Side-chain changes in a minibinder against a bacterial Aha1-like domain

The starting design is a 70-residue, three-helix minibinder directed at a bacterial Activator of Hsp90 ATPase homologue 1/2-like C-terminal domain-containing protein. All structures and binding outcomes described here are computational estimates, and none has been measured.

Target sequence: MTGSTSSAPFPMTSRVEAGKELILERVFRAPRELVFDAFSKAEHLSKWWAPRGWEISHCTVDFHPGGRWHYCMKCVDGSQGDFYGMESWGLGVYQEIDAPARIVYTDYFSDAEANINEALPPTRSTLTFETVEGGTKVVNRALYNSEEALKTVMDMGMLQGITETWDHLARYLESMHT

Starting design: EEEEEEEKRKELMREIAKLIKEMENEGPSEEALEELIELMKELPKRSDGYYVYYYHFLIKIARFIDALLQ

Structure prediction before any mutation:
Amino acid sequence: MTGSTSSAPFPMTSRVEAGKELILERVFRAPRELVFDAFSKAEHLSKWWAPRGWEISHCTVDFHPGGRWHYCMKCVDGSQGDFYGMESWGLGVYQEIDAPARIVYTDYFSDAEANINEALPPTRSTLTFETVEGGTKVVNRALYNSEEALKTVMDMGMLQGITETWDHLARYLESMHT
Amino acid sequence: EEEEEEEKRKELMREIAKLIKEMENEGPSEEALEELIELMKELPKRSDGYYVYYYHFLIKIARFIDALLQ
């Protein structure tokens, strides 16, 4: 149907539910256990999570309910001016894990010492993984705190960046099969 | 022309980085957030690649908006 220029035969699709929930869906050409591992292990997350021009300079994952995923993205692209060397920290707290089918985590604003900034509201993400013909269907339900916040960042082009990140994941998964 | 456009991008990136750091450290203000959003909308389109690579700052913007709405 679509005339997309994406190189992936299973491009990401998206929708917004109730103004506050961003739903992302994509089929990855890899077994469910491998795709699940790519979202749950530091050695994998450190390879695909950061956007182009940035790399993961810190990544620890205690993968159990109540465990933490603490990471830093650092800009290593000298052409990005004053962003070069800039660090962006994040902290996920796992709420629910049903391996290899489901991960629920809360995403917090964090510093390098993993202190949560409680003045900044978190968001909640629910990832599901389903074996389907052709691979694994991943669905991410990201619940935002307000319709205004989600609409604003969607209008500013957040979806294009997320799409590119999941394209990176697709390429990473293919590299593990070869 | 390409040099002038690159200098403008560097200026925008400098101001964006400054505002993000300020709001991370001191909390957002409506004025600072409006300025940040305006500057982010001025970044070059996908054809030069920079805008797409900064989407993680958009996630931070969503958090700043939510903090102001509380």

The binder's first helix lies against target Asp82 and Phe83, and its second against target Met156. A tyrosine-rich loop leads into the third helix, which runs from target Trp54 and Met73, past Phe109 and Val153, to Asn145 and Ser146. Each candidate is built on, and compared with, the best design so far, called the working design.

1. The first candidate carries p.Lys41Arg, at a second-helix lysine resting against target Met156. The modelled interaction is about as strong as before, and the lysine stays. Arginine keeps the charge but makes no lasting target contact, suggesting that this contact contributes little.

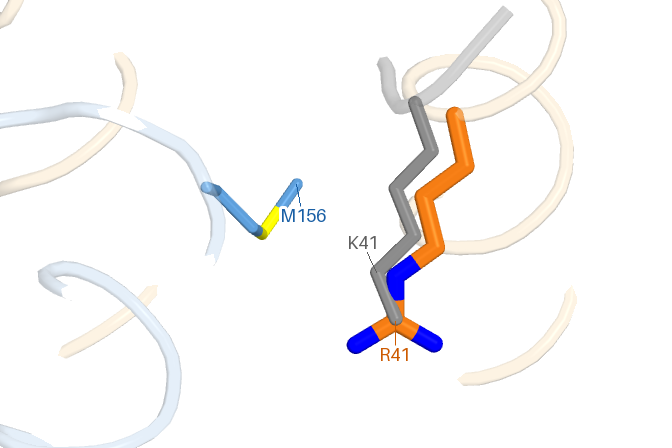
The change p.Lys41Arg beside target Met156, with the old side chain in gray, the new one in orange and target residues in blue. These views use one predicted model apiece and draw its polar contacts as dashes; only those that persist from model to model count as bonds in the text.

2. This candidate combines p.Pro44Tyr, p.Tyr54Ser and p.Tyr55Trp. In the binder, Pro44 has no steady partner, while loop residue Tyr54 meets target Gln80 and Phe83. Tyr55, opening the third helix, touches target Met158, Gly161 and Ile162 and hydrogen-bonds to Thr165. The candidate outperforms the start in silico and becomes the working design. The new Tyr44 lies against target Met156 and Gly157 and hydrogen-bonds to Gln160, and Ser54 touches target Trp54. Binder Trp55 reaches target Trp49, Pro51 and Met73 while keeping Gly161, Ile162 and the Thr165 bond. Greater burial of nonpolar surface may explain the gain, but this comparison cannot divide the credit.

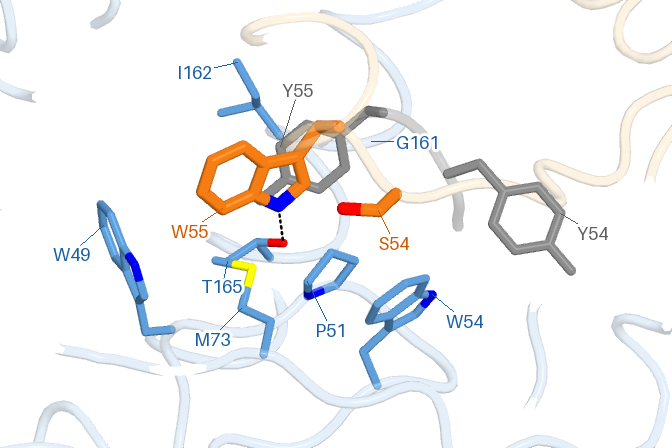
The changes p.Tyr55Trp and p.Tyr54Ser among target Trp49, Pro51, Trp54, Met73, Gly161, Ile162 and Thr165.

3. In the first helix, p.Met23Phe replaces a methionine with no regular target contact. The change is predicted to be harmless but offers no gain and is dropped. Phenylalanine likewise stays clear of the interface.

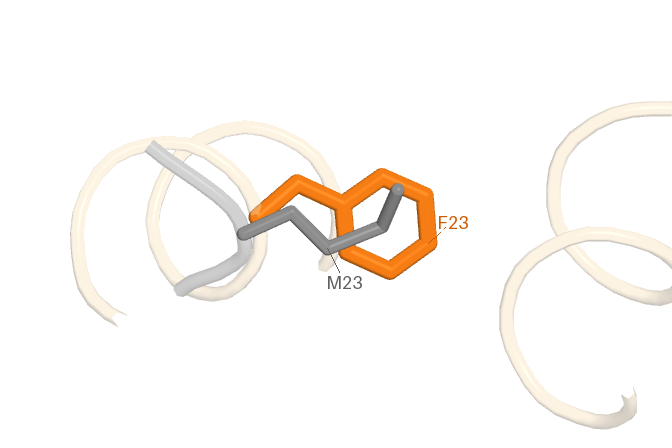
The change p.Met23Phe, with no target residue near enough to draw.

4. Next, p.Ser54Asp alters the loop serine that touches target Trp54. The candidate scores below the working design and is discarded. Aspartate keeps the contact and adds a hydrogen bond to the tryptophan, but that may not repay the cost of stripping water from a charge in nonpolar surroundings.

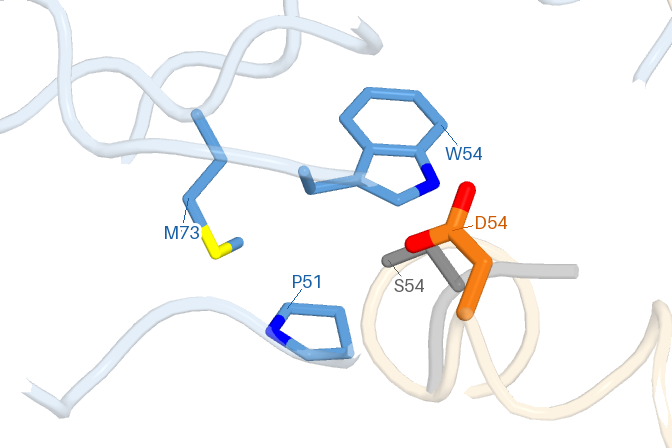
The change p.Ser54Asp near target Pro51, Trp54 and Met73.

5. Near the binder's C-terminus, p.Leu69Tyr replaces a leucine that only grazes target Ser146 and Glu148. Predicted affinity is essentially unchanged, so leucine remains. Tyrosine finds no stable partner, as might be expected at the rim of the site.

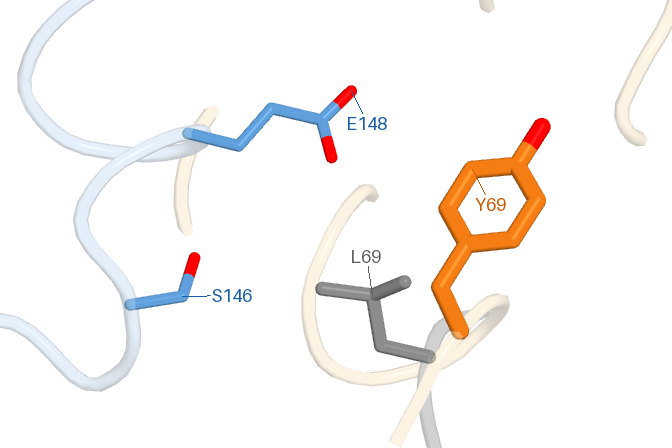
The change p.Leu69Tyr near target Ser146 and Glu148.

6. The change p.Ala62Phe enlarges a third-helix alanine nestled against target Tyr144, Ala149 and Val153. It is expected to reduce affinity and is not kept. The ring reaches target Thr123 and Leu150 but leaves Val153, and binder Asp66 loses its hydrogen bond to target Ser146. The extra bulk probably disturbs the seating of the helix.

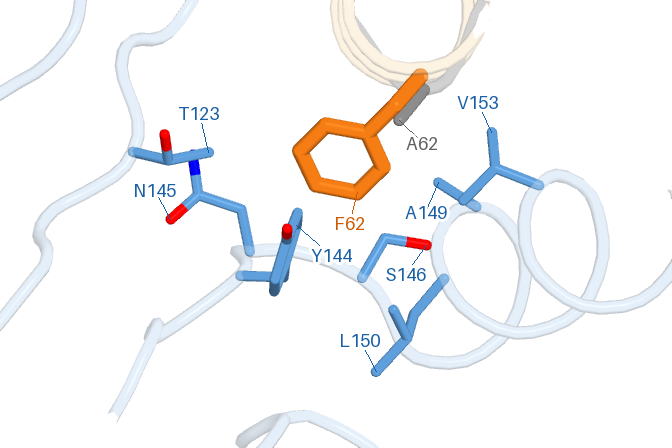
The change p.Ala62Phe among target Thr123, Tyr144, Ala149, Leu150 and Val153.

7. In the second helix, p.Ile37Trp replaces an isoleucine touching target Thr152 and Met156. The modelled interaction gets weaker, and isoleucine stays. Tryptophan retains only Met156, while binder Ile61 loses that same methionine and binder Leu43 loses target Phe83. The large ring may be displacing its neighbors.

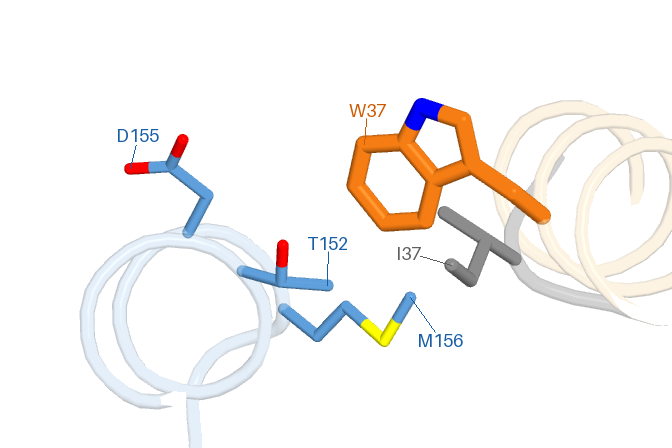
The change p.Ile37Trp beside target Thr152, Asp155 and Met156.

8. With p.Asp66Glu, the candidate lengthens a third-helix acid that touches target Pro121 and hydrogen-bonds to Asn145 and Ser146. It scores about level with the working design, which is retained. Glutamate still bonds to Asn145 and Ser146, now using their backbone, so either acid seems able to serve this target loop.

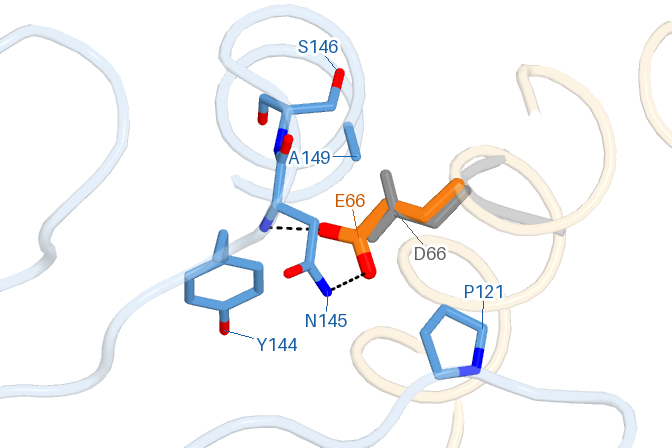
The change p.Asp66Glu near target Pro121, Asn145, Ser146 and Ala149.

9. The change p.Arg63Tyr removes a third-helix arginine that forms a salt bridge with target Asp107, hydrogen-bonds to its backbone and to Thr123, and touches Phe109 and Pro121. This candidate underperforms in silico and is set aside. Tyrosine lies along target Phe109 and Leu120 through Thr123, and still bonds to the threonine, but no longer engages Asp107. The lost charge pairing is the likely cost.

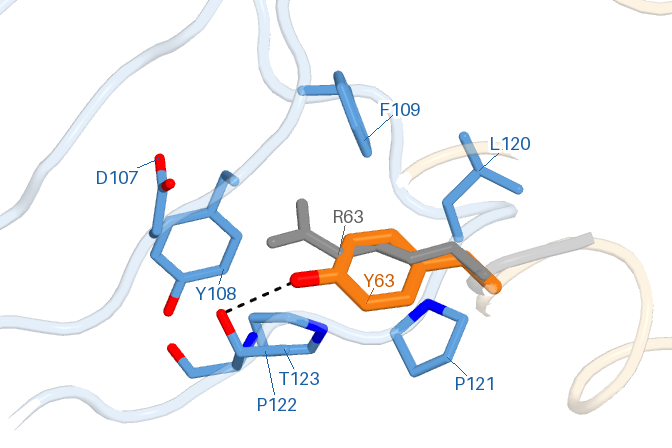
The change p.Arg63Tyr among target Asp107, Phe109, Leu120, Pro121, Pro122 and Thr123.

10. Here p.Ser54Asp is joined by p.Lys60Phe and p.Asp66Tyr. Binder Ser54 touches target Trp54, binder Lys60 bonds to target Ser88 and lies against Phe109, and binder Asp66 bonds to target Asn145 and Ser146. The candidate scores far below the working design and is abandoned. It cannot be placed reliably on the target, so its contacts are unknown. Aspartate at 54 is already predicted to be harmful alone, and replacing charged third-helix residues with aromatics may compound the damage.

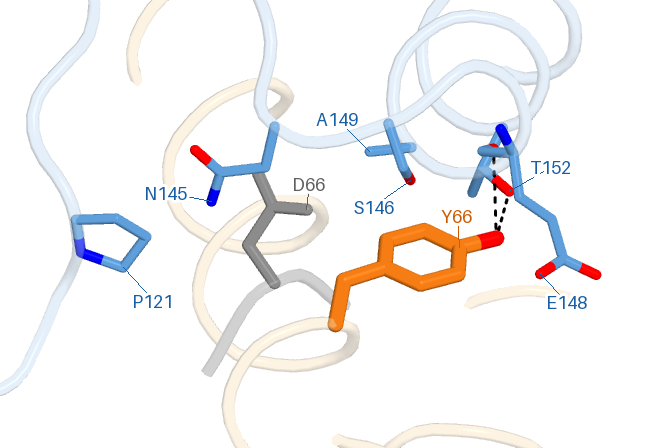
The change p.Asp66Tyr with target Pro121, Asn145, Ser146, Glu148, Ala149 and Thr152.

11. Also in the third helix, p.Phe64Met replaces a ring resting on target Leu120. The change is predicted to be helpful and enters the working design. Methionine keeps the Leu120 contact, which binder Lys60 now shares, and binder Tyr51 gains target Pro51 and Gly157, although some contacts with target Met86 and Met156 disappear. A flexible side chain may let the helix settle more comfortably.

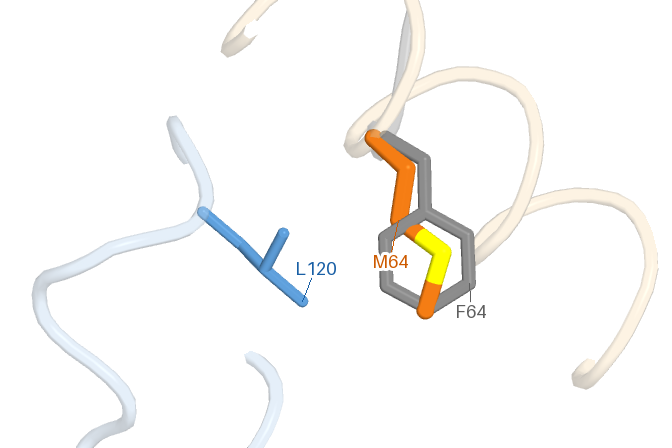
The change p.Phe64Met against target Leu120.

12. The change p.Ala62Val returns to the alanine facing target Tyr144, Ala149 and Val153. The modelled interaction weakens, so alanine stays. Valine touches the same residues, but binder Tyr51 loses target Pro51, Gly157 and Gln160. Even modest bulk here may shift the binder, and a branched valine also suits a helix less well than alanine.

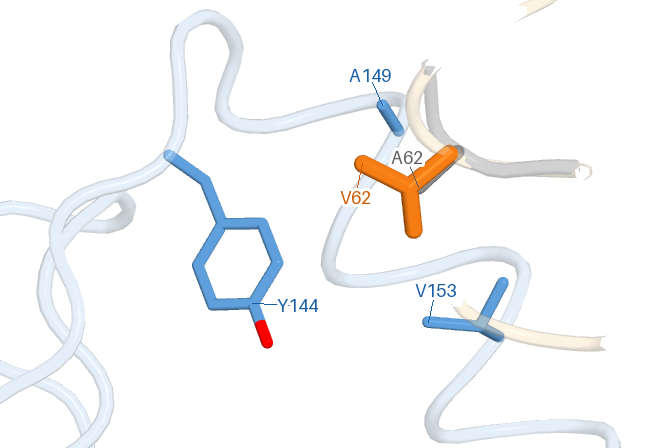
The change p.Ala62Val among target Tyr144, Ala149 and Val153.

13. In the first helix, p.Met13Lys replaces a methionine lying against target Gln80 and Phe83. This is expected to enhance affinity and is carried forward. Lysine keeps the Phe83 contact and adds a hydrogen bond to Gln80. Its hydrocarbon stem and charged tip plausibly suit a patch that is partly aromatic and partly polar.

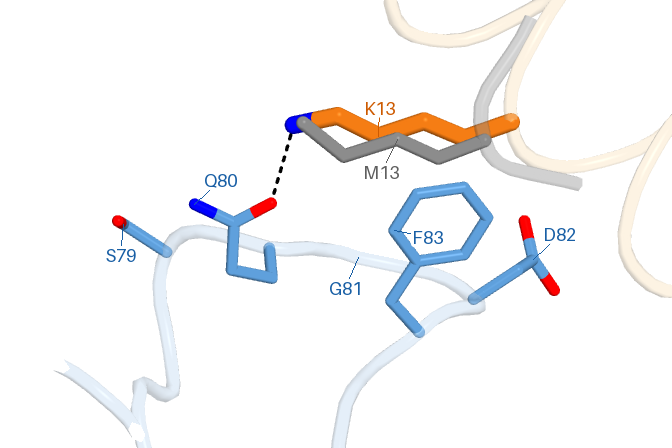
The change p.Met13Lys beside the target stretch from Ser79 to Phe83.

14. The change p.Val52Glu puts an acid in place of a loop valine that just brushes target Gln80 and Phe83. The candidate scores below the working design and is dropped. Glutamate is equally peripheral, so its own contacts do not explain the result. The effect may be indirect, since binder Lys13 loses its bond to target Gln80 and binder Tyr51 loses target Pro51.

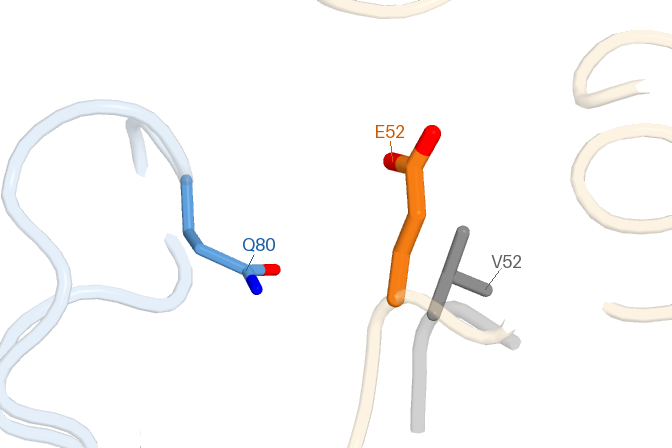
The change p.Val52Glu near target Gln80.

15. This candidate combines p.Ala17Gly, p.Tyr51Glu and p.Ala62Leu. Binder Ala17 touches target Asp82, binder Tyr51 covers target Pro51, Gln160 and Gly161, and binder Ala62 meets target Ala149 and Val153. The modelled interaction gets much weaker, and none of the changes is kept. Gly17 makes only glancing contact and Glu51 no steady contact, while Leu62 extends to target Tyr144 and Leu150. A less stable helix, a lost aromatic surface and crowding at 62 could all contribute.

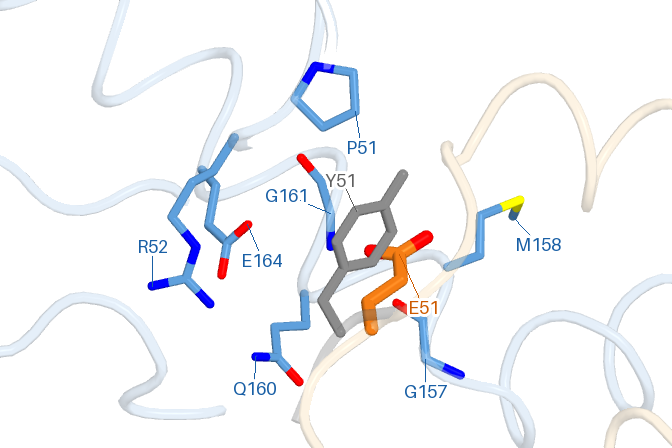
The change p.Tyr51Glu near target Pro51, Arg52, Gly157, Gln160, Gly161 and Glu164.

16. The reversion p.Trp55Tyr replaces the tryptophan that contacts target Trp49, Pro51, Met73, Gly161 and Ile162 and hydrogen-bonds to Thr165. It underperforms by a wide margin in silico, and tryptophan stays. Tyrosine touches only target Met73, Ile162 and Thr165, without the hydrogen bond. Made alone, this change supports an important role for Trp55, whose larger ring probably fills the pocket more completely.

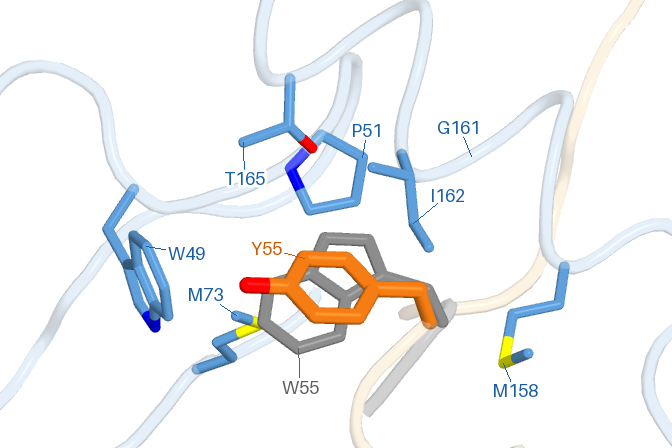
The change p.Trp55Tyr among target Trp49, Pro51, Met73, Gly161, Ile162 and Thr165.

17. The change p.Phe57Tyr adds a hydroxyl to a third-helix ring that skims target Ser88. Predicted affinity stays much the same, and phenylalanine is retained. Tyrosine remains just as marginal, its hydroxyl apparently finding no target partner.

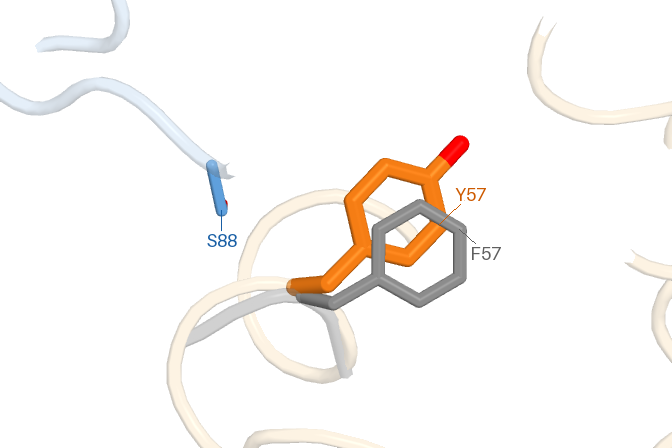
The change p.Phe57Tyr near target Ser88.

The best design overall is candidate 13, carrying p.Met13Lys, p.Pro44Tyr, p.Tyr54Ser, p.Tyr55Trp and p.Phe64Met. It scores far above the start in silico, and its interface is predicted with confidence.

Final design: EEEEEEEKRKELKREIAKLIKEMENEGPSEEALEELIELMKELYKRSDGYYVYSWHFLIKIARMIDALLQ

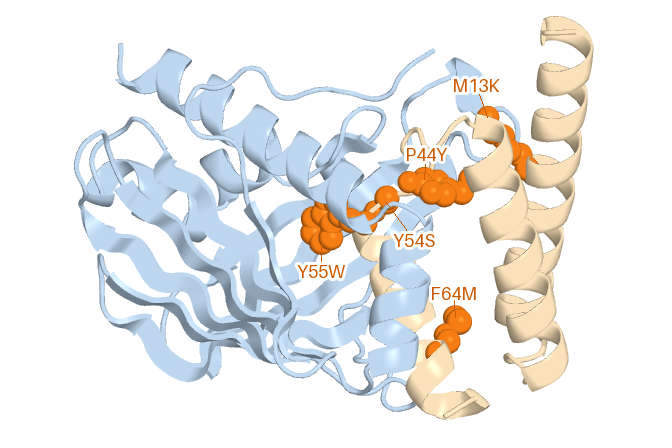
The final complex, with the target in pale blue, the binder in pale orange and side chains that differ from the start as orange spheres.

Against this target, the predictions favor a binder anchored by its third helix. That helix needs tryptophan at 55 for the pocket around target Trp49, Pro51 and Ile162, a small alanine at 62, and arginine at 63 to pair with target Asp107. Methionine is preferred to phenylalanine at 64, and either acid serves at 66. Outside that helix, lysine at 13 suits target Gln80 and Phe83. Tyrosines at 44 and 51 cover the surface around target Gln160, although neither is tested alone. The predictions argue against added bulk at binder positions 37 and 62 and acids at 52 and 54, while the changes tried at 23, 41, 57 and 69 make little difference.